# Designing a minibinder for a Pyricularia hydrophobin

The target was a hydrophobin from Pyricularia: MRSFYFALLLAPTAVLSVEININPGTGELCCDQGTPDSSESCKGLGLNSYCCSQARNDNRGGCDPPRIEIFNVGRTVTSFVQGGTCKRTDSQKNVYNAFIGCAK

The starting binder was: QTLQELLDEMLDLVDAFSADPHAFDYEISVSPLPGGRMKVRLRVREGGRSMEMSAVMPDTPESRAAVRELRRRARRRARQ

Predicted starting complex, target first:
């Protein structure tokens, strides 16, 4: 298997991935379509739970088209789940350790 | 996935994080790992918000050059 390019094209690139750790926050942020939270902290506030980044949804740029493909919906995040995390992997194999945000 | 593509992805995330490219701070560090590897960390802060990224790569001259390029591009963004 002398440096088979097919093997190189399929395997070694997965080793060079980005791991992103996102601290929780509030604001006009880019989040996913919805993420269950077993603590029900958001539900206790009359809100829904989402996996969120701190990518901004503002006049410099929005969530559509997404700057980070898995956080493609702008939401007004008013609180977050203490210790609540969500792990997501994008099509480039980057791993996001994001937070659970509460929004409408 | 190439080193160039990895650099582009990390910098796209910096751009998506920053509300004001003139007002953020960054830190890049390199840590050795077993097996001739290294971990590159990029931490970005803007006010009370922060994000950290990391990548593991072989500790080679090519990887070190990629980190120098990452430092240059991040510095350029911080000055904008």
């Amino acid at each position: 298997m002398r440096s088979f390019y097919f093997a190189l094209l399929l395997a070694p690139t997965a080793v060079l991935s980005v791991e992103i750790n996102i601290n929780p926050g509030t604001g006009e942020l880019c989040c996913d379509q919805g993420t269950p939270d077993s603590s029900e902290s958001c539900k206790g506030l009359g809100l829904n739970s989402y996996c969120c980044s701190q990518a901004r949804n503002d006049n410099r740029g929005g969530c559509d088209p997404p700057r980070i493909e898995i956080f493609n919906v702008g939401r007004t995040v008013t609180s977050f789940v203490q210790g609540g995390t969500c792990k997501r992997t994008d099509s480039q194999k980057n791993v996001y350790n994001a937070f659970i945000g509460c929004a409408k | 996935q190439t080193l160039q593509e990895l650099l582009d992805e990390m910098l796209d995330l910096v751009d998506a994080f920053s509300a004001d490219p003139h007002a953020f701070d960054y830190e890049i560090s390199v840590s050795p790992l077993p097996g001739g590897r290294m971990k590159v960390r990029l931490r970005v802060r803007e006010g009370g918000r922060s994000m950290e990224m990391s990548a593991v790569m072989p500790d080679t001259p090519e990887s070190r050059a990629a980190v120098r390029e990452l430092r240059r591009r991040a510095r350029r963004r911080a000055r904008q």

All structures and binding effects described here are computational predictions; none was measured in a laboratory.

## Glu52Arg

With Glu52Arg included, the binder was predicted to fall far short of the starting sequence. Glu52, on the binder's third strand, had paired its backbone with target Asn21. Arginine left no reliable binding pose, suggesting that the reversed charge or longer side chain was poorly tolerated.

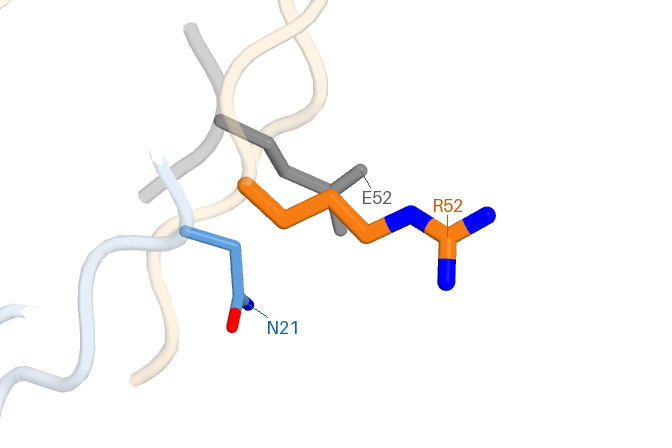
Glu52Arg beside target Asn21, with the old side chain in gray, the new one in orange and target residues in blue. Here and below, any dashes link polar atoms that lie close in one sampled model; a bond that most other predictions lack is treated as absent in the text.

## Glu9His + Pro21Trp + Met51Thr

The Glu9His + Pro21Trp + Met51Thr variant was expected to bind about as tightly as the parent sequence. In the first helix, His9 removed a negative charge near target Asp90 and hydrogen-bonded to target Asn94 and Tyr96. However, Trp21 lost proline's contact with target Arg60, and Thr51 gave up methionine's packing against target Ile20 and Ile22. Gains and losses may have cancelled, and the parent stayed.

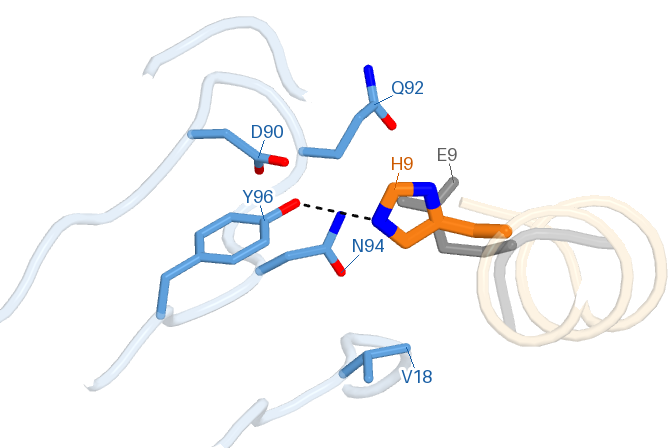
Glu9His with target Asp90, Asn94 and Tyr96.

## Ala55Glu

Next came Ala55Glu, which sharply lowered predicted affinity. Ala55, on the third strand, had only grazed target Ser17, yet glutamate left no credible pose. A larger, charged side chain may not have fitted, though that faint contact explains little.

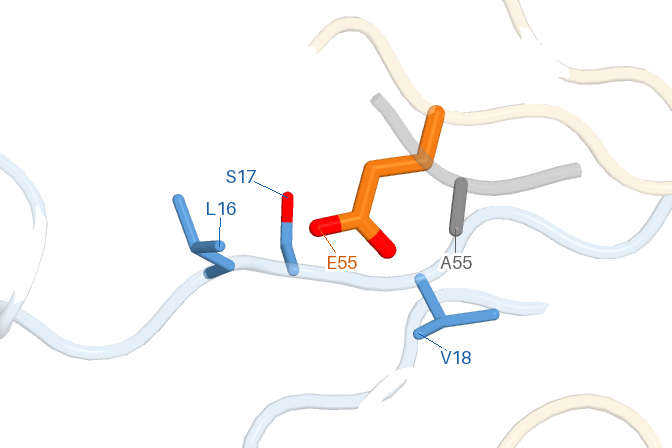
Ala55Glu near target Leu16, Ser17 and Val18.

## Gln1Met + Ala19Arg + Ala23Ser

Carrying Gln1Met + Ala19Arg + Ala23Ser, the binder was predicted to outbind the parent sequence. Gln1 had rested against target Leu16, whereas Met1 made a backbone hydrogen bond to target Val15 and packed against it and Val18, a natural setting for a nonpolar side chain.

In the loop after the first helix, Ala19 had touched target Arg56. Arg19 formed a salt bridge with target Asp58, despite the nearby positive charges of Arg56 and Arg60. Ser23 made no lasting contact. The mutations could not be credited separately, and all three were carried forward.

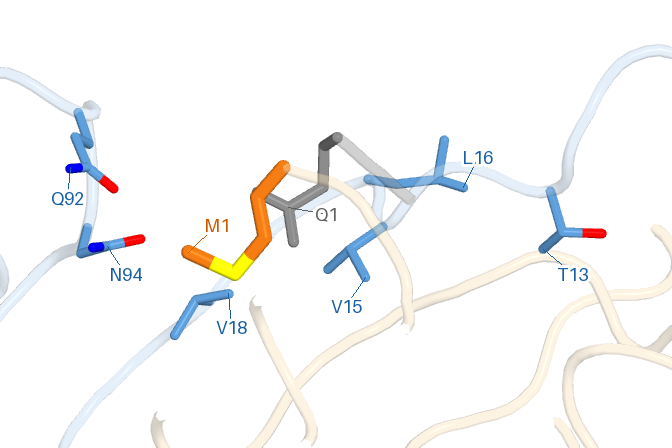
Gln1Met with target Val15, Leu16 and Val18.

## Leu6Gly + Gly48Asp + Arg49Trp

The Leu6Gly + Gly48Asp + Arg49Trp variant was expected to bind less tightly than the new parent sequence. Gly6 lost leucine's packing against target Val15, and Asp48 found no partner. Trp49 still engaged target Gln54 but lost arginine's contact with target Arg56. The whole pose shifted, making blame hard to assign.

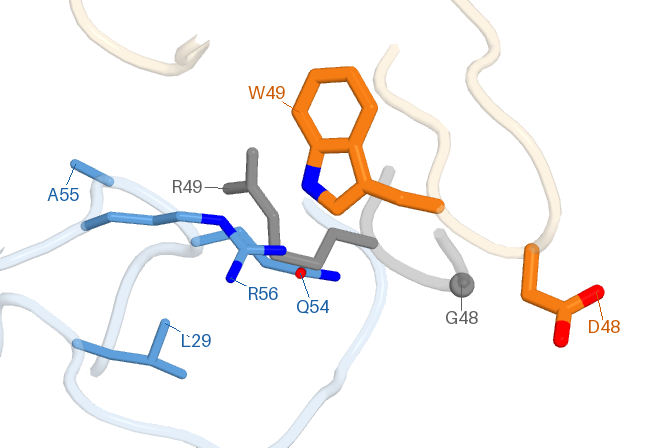
Arg49Trp and Gly48Asp near target Gln54, Ala55 and Arg56.

## Glu46Phe + Glu52Lys + Ser63Gln

With Glu46Phe + Glu52Lys + Ser63Gln, modelled affinity dropped steeply, and no dependable pose emerged. Phe46 could not replace glutamate's salt bridge to target Arg56, while Ser63 had merely brushed target Thr13. Lys52 repeated the earlier charge reversal, making it a plausible but unproven culprit.

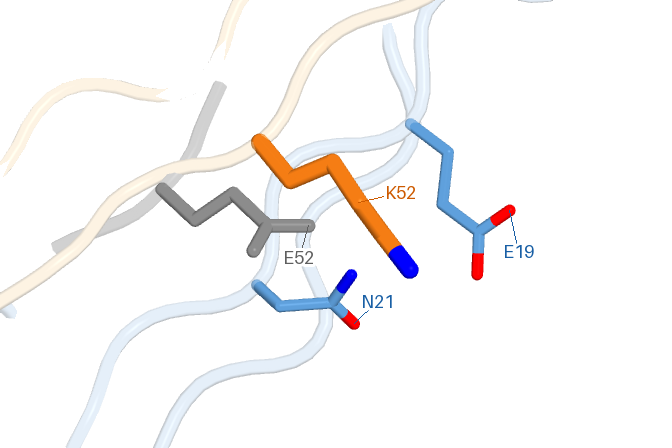
Glu52Lys beside target Glu19 and Asn21.

## Met51Leu

With Met51Leu as its only mutation, the binder was predicted to underperform the parent sequence. Methionine had reached from the third strand to target Ile22 and Gln54, while the shorter, branched leucine settled against target Ile20. The salt bridges from binder Arg19 and Glu46 also disappeared, so the cost may have been partly indirect.

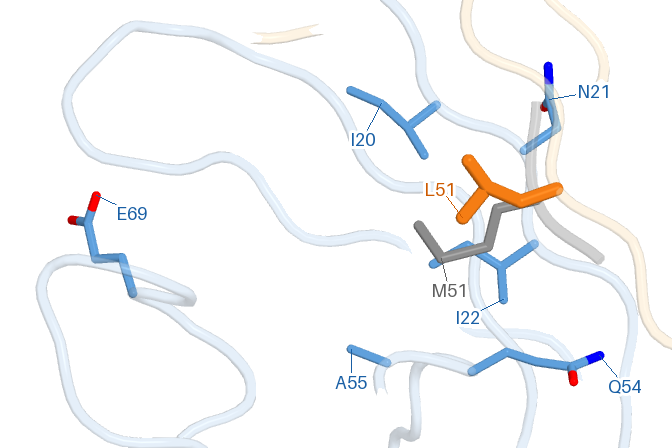
Met51Leu with target Ile20, Ile22 and Gln54.

## Arg19Gln + Glu46Asp + Glu52Asn

The Arg19Gln + Glu46Asp + Glu52Asn variant was expected to bind far more weakly than the parent sequence. Neutral Gln19 lost the salt bridge to target Asp58. Asp46 kept its charge but lost the bridge to target Arg56, perhaps because it was too short. Asn52 preserved the backbone pairing with target Asn21.

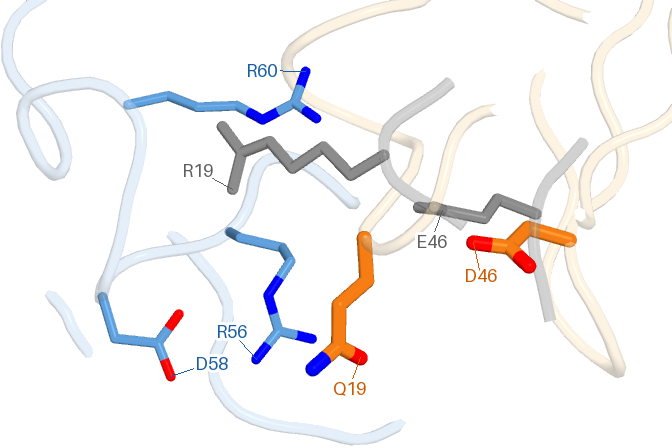
Arg19Gln and Glu46Asp near target Arg56, Asp58 and Arg60.

## Ser54Asn

Then came Ser54Asn, which raised predicted affinity and joined the parent sequence. Asn54 kept the third strand's backbone pairing with target Glu19 but lost serine's extra hydrogen bond. Elsewhere, binder Asp12 gained contact with target Arg67, and binder Arg19 no longer sat close to the like charge of target Arg60. The local contacts did not explain the gain.

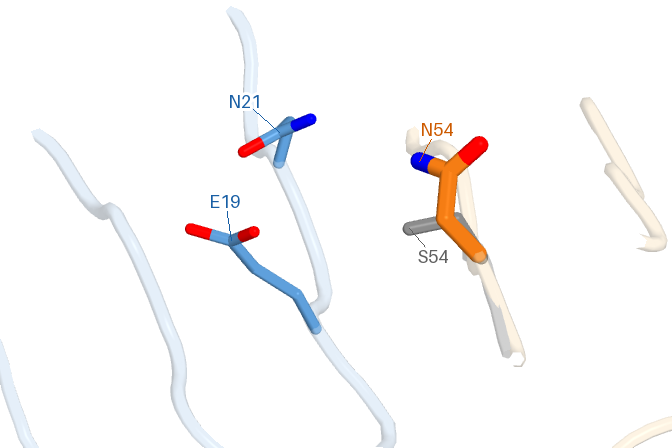
Ser54Asn beside target Glu19 and Asn21.

## Thr2Ser + Glu46Gln + Val56Tyr

With Thr2Ser + Glu46Gln + Val56Tyr included, the binder was predicted to trail the parent sequence. Tyr56 retained valine's backbone bonds to target Leu16 and Ser17, and Ser2, like threonine, only skimmed the target. Position 46 had no stable contact in this parent or the variant. The contacts offered no clear cause.

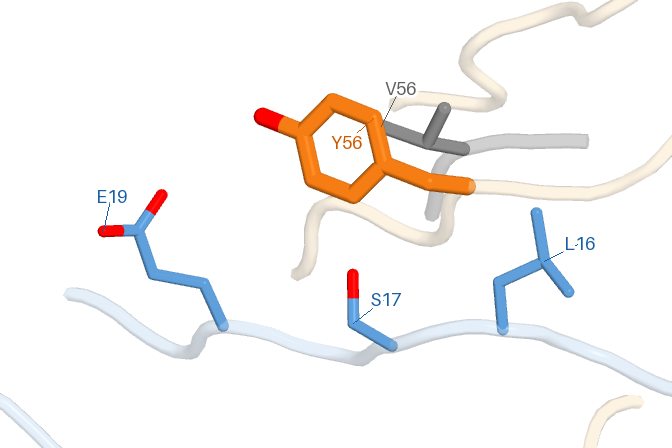
Val56Tyr with target Leu16, Ser17 and Glu19.

## Glu9Leu + Ser18Thr + Met51Leu

The Glu9Leu + Ser18Thr + Met51Leu variant was expected to bind far more tightly than the parent sequence, and replaced it. Glu9 had hardly touched the target, but Leu9 packed against target Val18, putting a hydrophobic side chain on a hydrophobic surface. Position 18, previously unengaged, gained a hydrogen bond involving the backbone with target Arg56. Binder Leu13 also gained packing against target Ile20 and Ile68.

Leu51 made only light contacts. Since it had been unfavorable alone in an earlier parent, either its companions outweighed it or the new context suited it better.

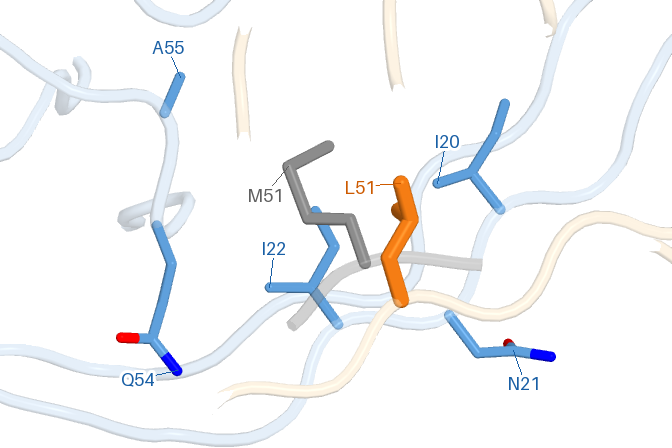
Met51Leu near target Ile20, Asn21 and Ile22.

## Met1Tyr + Leu6Trp + Phe17Ala

With Met1Tyr + Leu6Trp + Phe17Ala, modelled affinity fell far below that of the parent sequence. Tyr1 and Trp6 traded contacts with target Leu16 for ones with Val15. At the end of the first helix, Phe17 had nestled among target Ile22, Gln54, Ala55 and Ile68, and alanine lost nearly all of that packing. The missing ring probably mattered, although it was not tested alone.

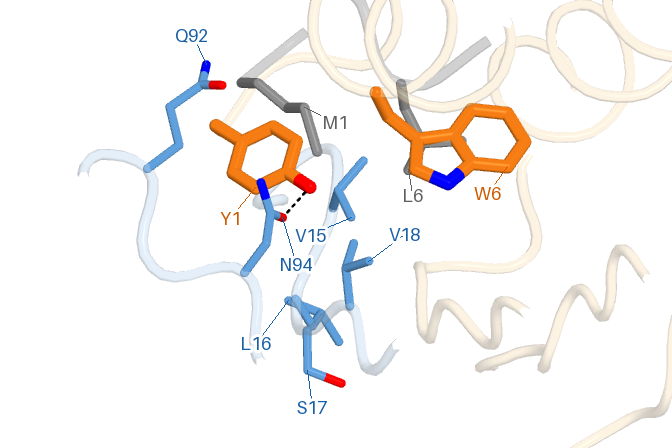
Met1Tyr and Leu6Trp near target Val15, Leu16, Val18 and Asn94.

## Thr2Tyr + Phe17His + Arg49Tyr

Carrying Thr2Tyr + Phe17His + Arg49Tyr, the binder was predicted to bind less well than the parent sequence. Tyr2 picked up target Pro12 and Ala14, and Tyr49 moved from target Gln54 to Asn23. The smaller, more polar His17 kept target Gln54 and Ala55 but lost both isoleucines, a hydrophobic loss that the new contacts may not have repaid.

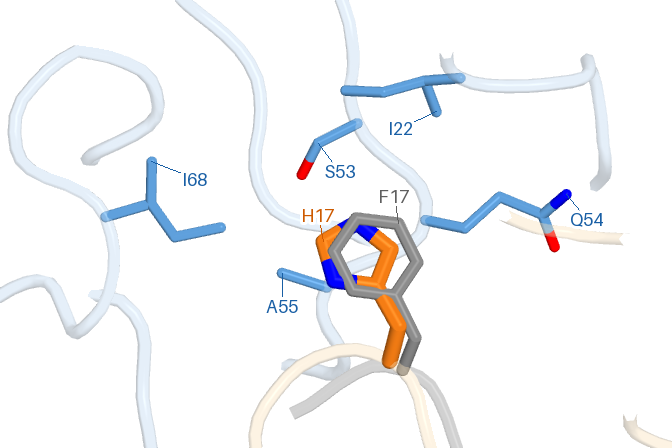
Phe17His among target Ile22, Gln54, Ala55 and Ile68.

## Arg19Ala

Taken alone, Arg19Ala was expected to weaken binding. Alanine retained the contacts with target Arg56 and Arg60 but could not hydrogen-bond to the backbone of target Gln54. This reversion suggested that arginine's long, hydrogen-bonding side chain was useful even in a parent without the salt bridge to target Asp58.

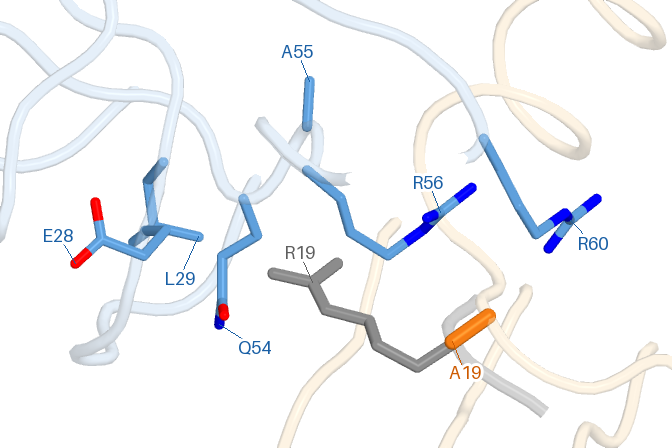
Arg19Ala near target Gln54, Arg56 and Arg60.

## Ala16Leu + Phe17Tyr + Asn54Gln

Next, Ala16Leu + Phe17Tyr + Asn54Gln greatly reduced predicted affinity. Leu16 reached target Ile68 but lost alanine's backbone bond to target Arg56. Tyr17 kept only target Gln54 among phenylalanine's partners, while binder Gln54 preserved the pairing with target Glu19. Added bulk at the helix end may have prevented a close fit.

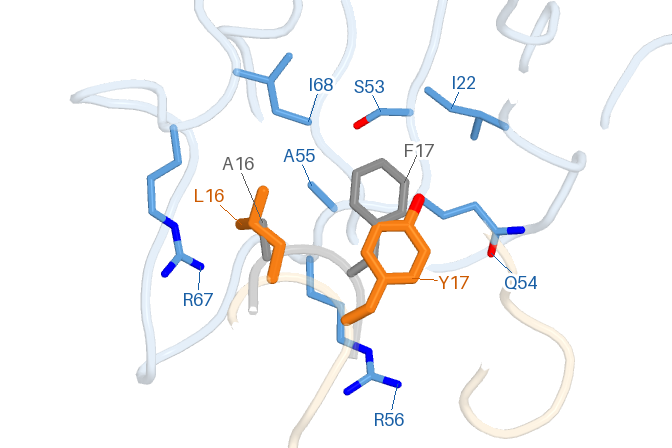
Phe17Tyr and Ala16Leu near target Ile22, Gln54, Arg56 and Ile68.

## Thr2Arg + Leu6Thr + Glu52Pro

With Thr2Arg + Leu6Thr + Glu52Pro included, the binder was predicted to fall well behind the parent sequence. Arg2 touched target Pro12, and Thr6 exchanged leucine's packing against target Leu16 and Val18 for Val15. Pro52 kept a backbone bond to target Asn21 but lost glutamate's additional hydrogen bond. Binder Ser50 also lost its pairing with target Asn23, consistent with proline disturbing the strand.

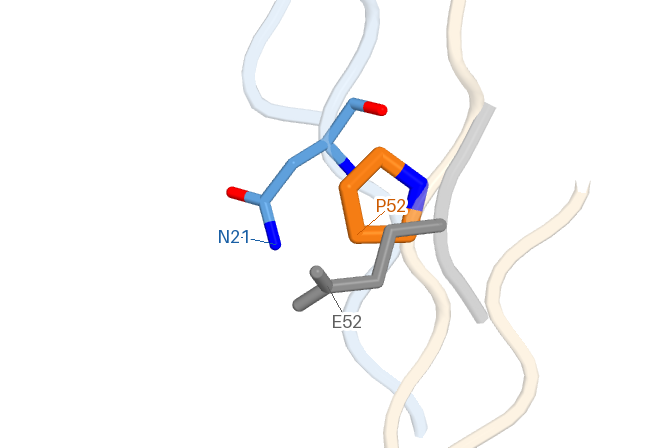
Glu52Pro beside target Asn21.

## Arg49Gln

On its own, Arg49Gln was expected to loosen binding. Arginine had lain against target Gln54, whereas the shorter glutamine held no contact. Hydrogen bonds from binder Asp15, Arg19 and Gly48 vanished too, suggesting that Arg49 helped steady the surrounding interface.

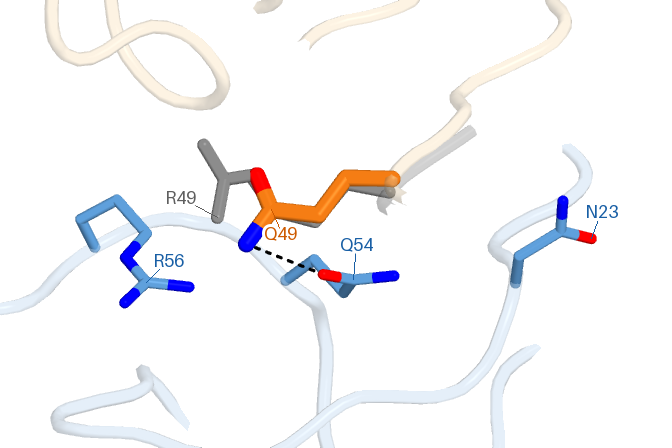
Arg49Gln near target Asn23, Gln54 and Arg56.

## The resulting design

The best design carried Gln1Met, Glu9Leu, Ser18Thr, Ala19Arg, Ala23Ser, Met51Leu and Ser54Asn. It had a confidently modelled interface and was predicted to bind far better than the starting binder.

Its sequence was: MTLQELLDLMLDLVDAFTRDPHSFDYEISVSPLPGGRMKVRLRVREGGRSLEMNAVMPDTPESRAAVRELRRRARRRARQ

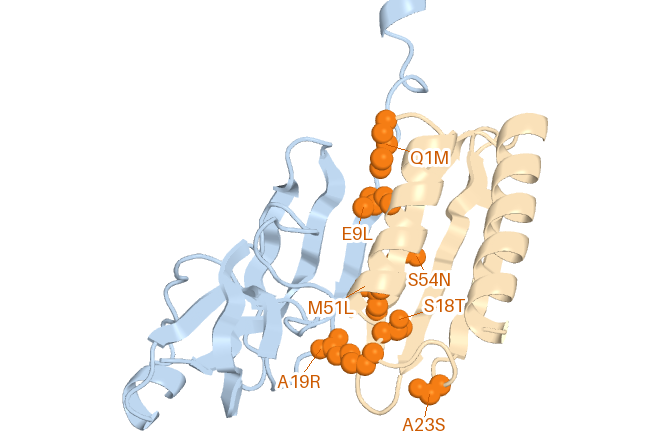
The final complex, with the target in pale blue, the binder in pale orange and side chains that differ from the start as orange spheres.

## What this target wants from a binder

The predictions favor a binder strand whose positions 50, 52 and 54 pair with target Asn23, Asn21 and Glu19. They favor Asn over Ser at position 54, and Glu at 52, where every replacement came with a large predicted loss, although only arginine was tested alone.

Alongside that strand, they favor hydrophobic side chains: Met1, Leu3, Leu6, Leu9, Met10, Leu13 and Met53 together cover target Leu16, Val18, Ile20 and Ile68. At the helix end, a small Ala16 lies against the backbone of target Arg56, while Phe17 reaches target Ile22 and Ile68, as alanine, histidine and tyrosine did not. These preferences rest on modelled contacts and combined mutations.

Single mutations support keeping binder Arg19 and Arg49, whose long side chains both engage target Gln54. The predictions argue against shortening either arginine, placing positive charge or proline at binder position 52, or putting glutamate at 55.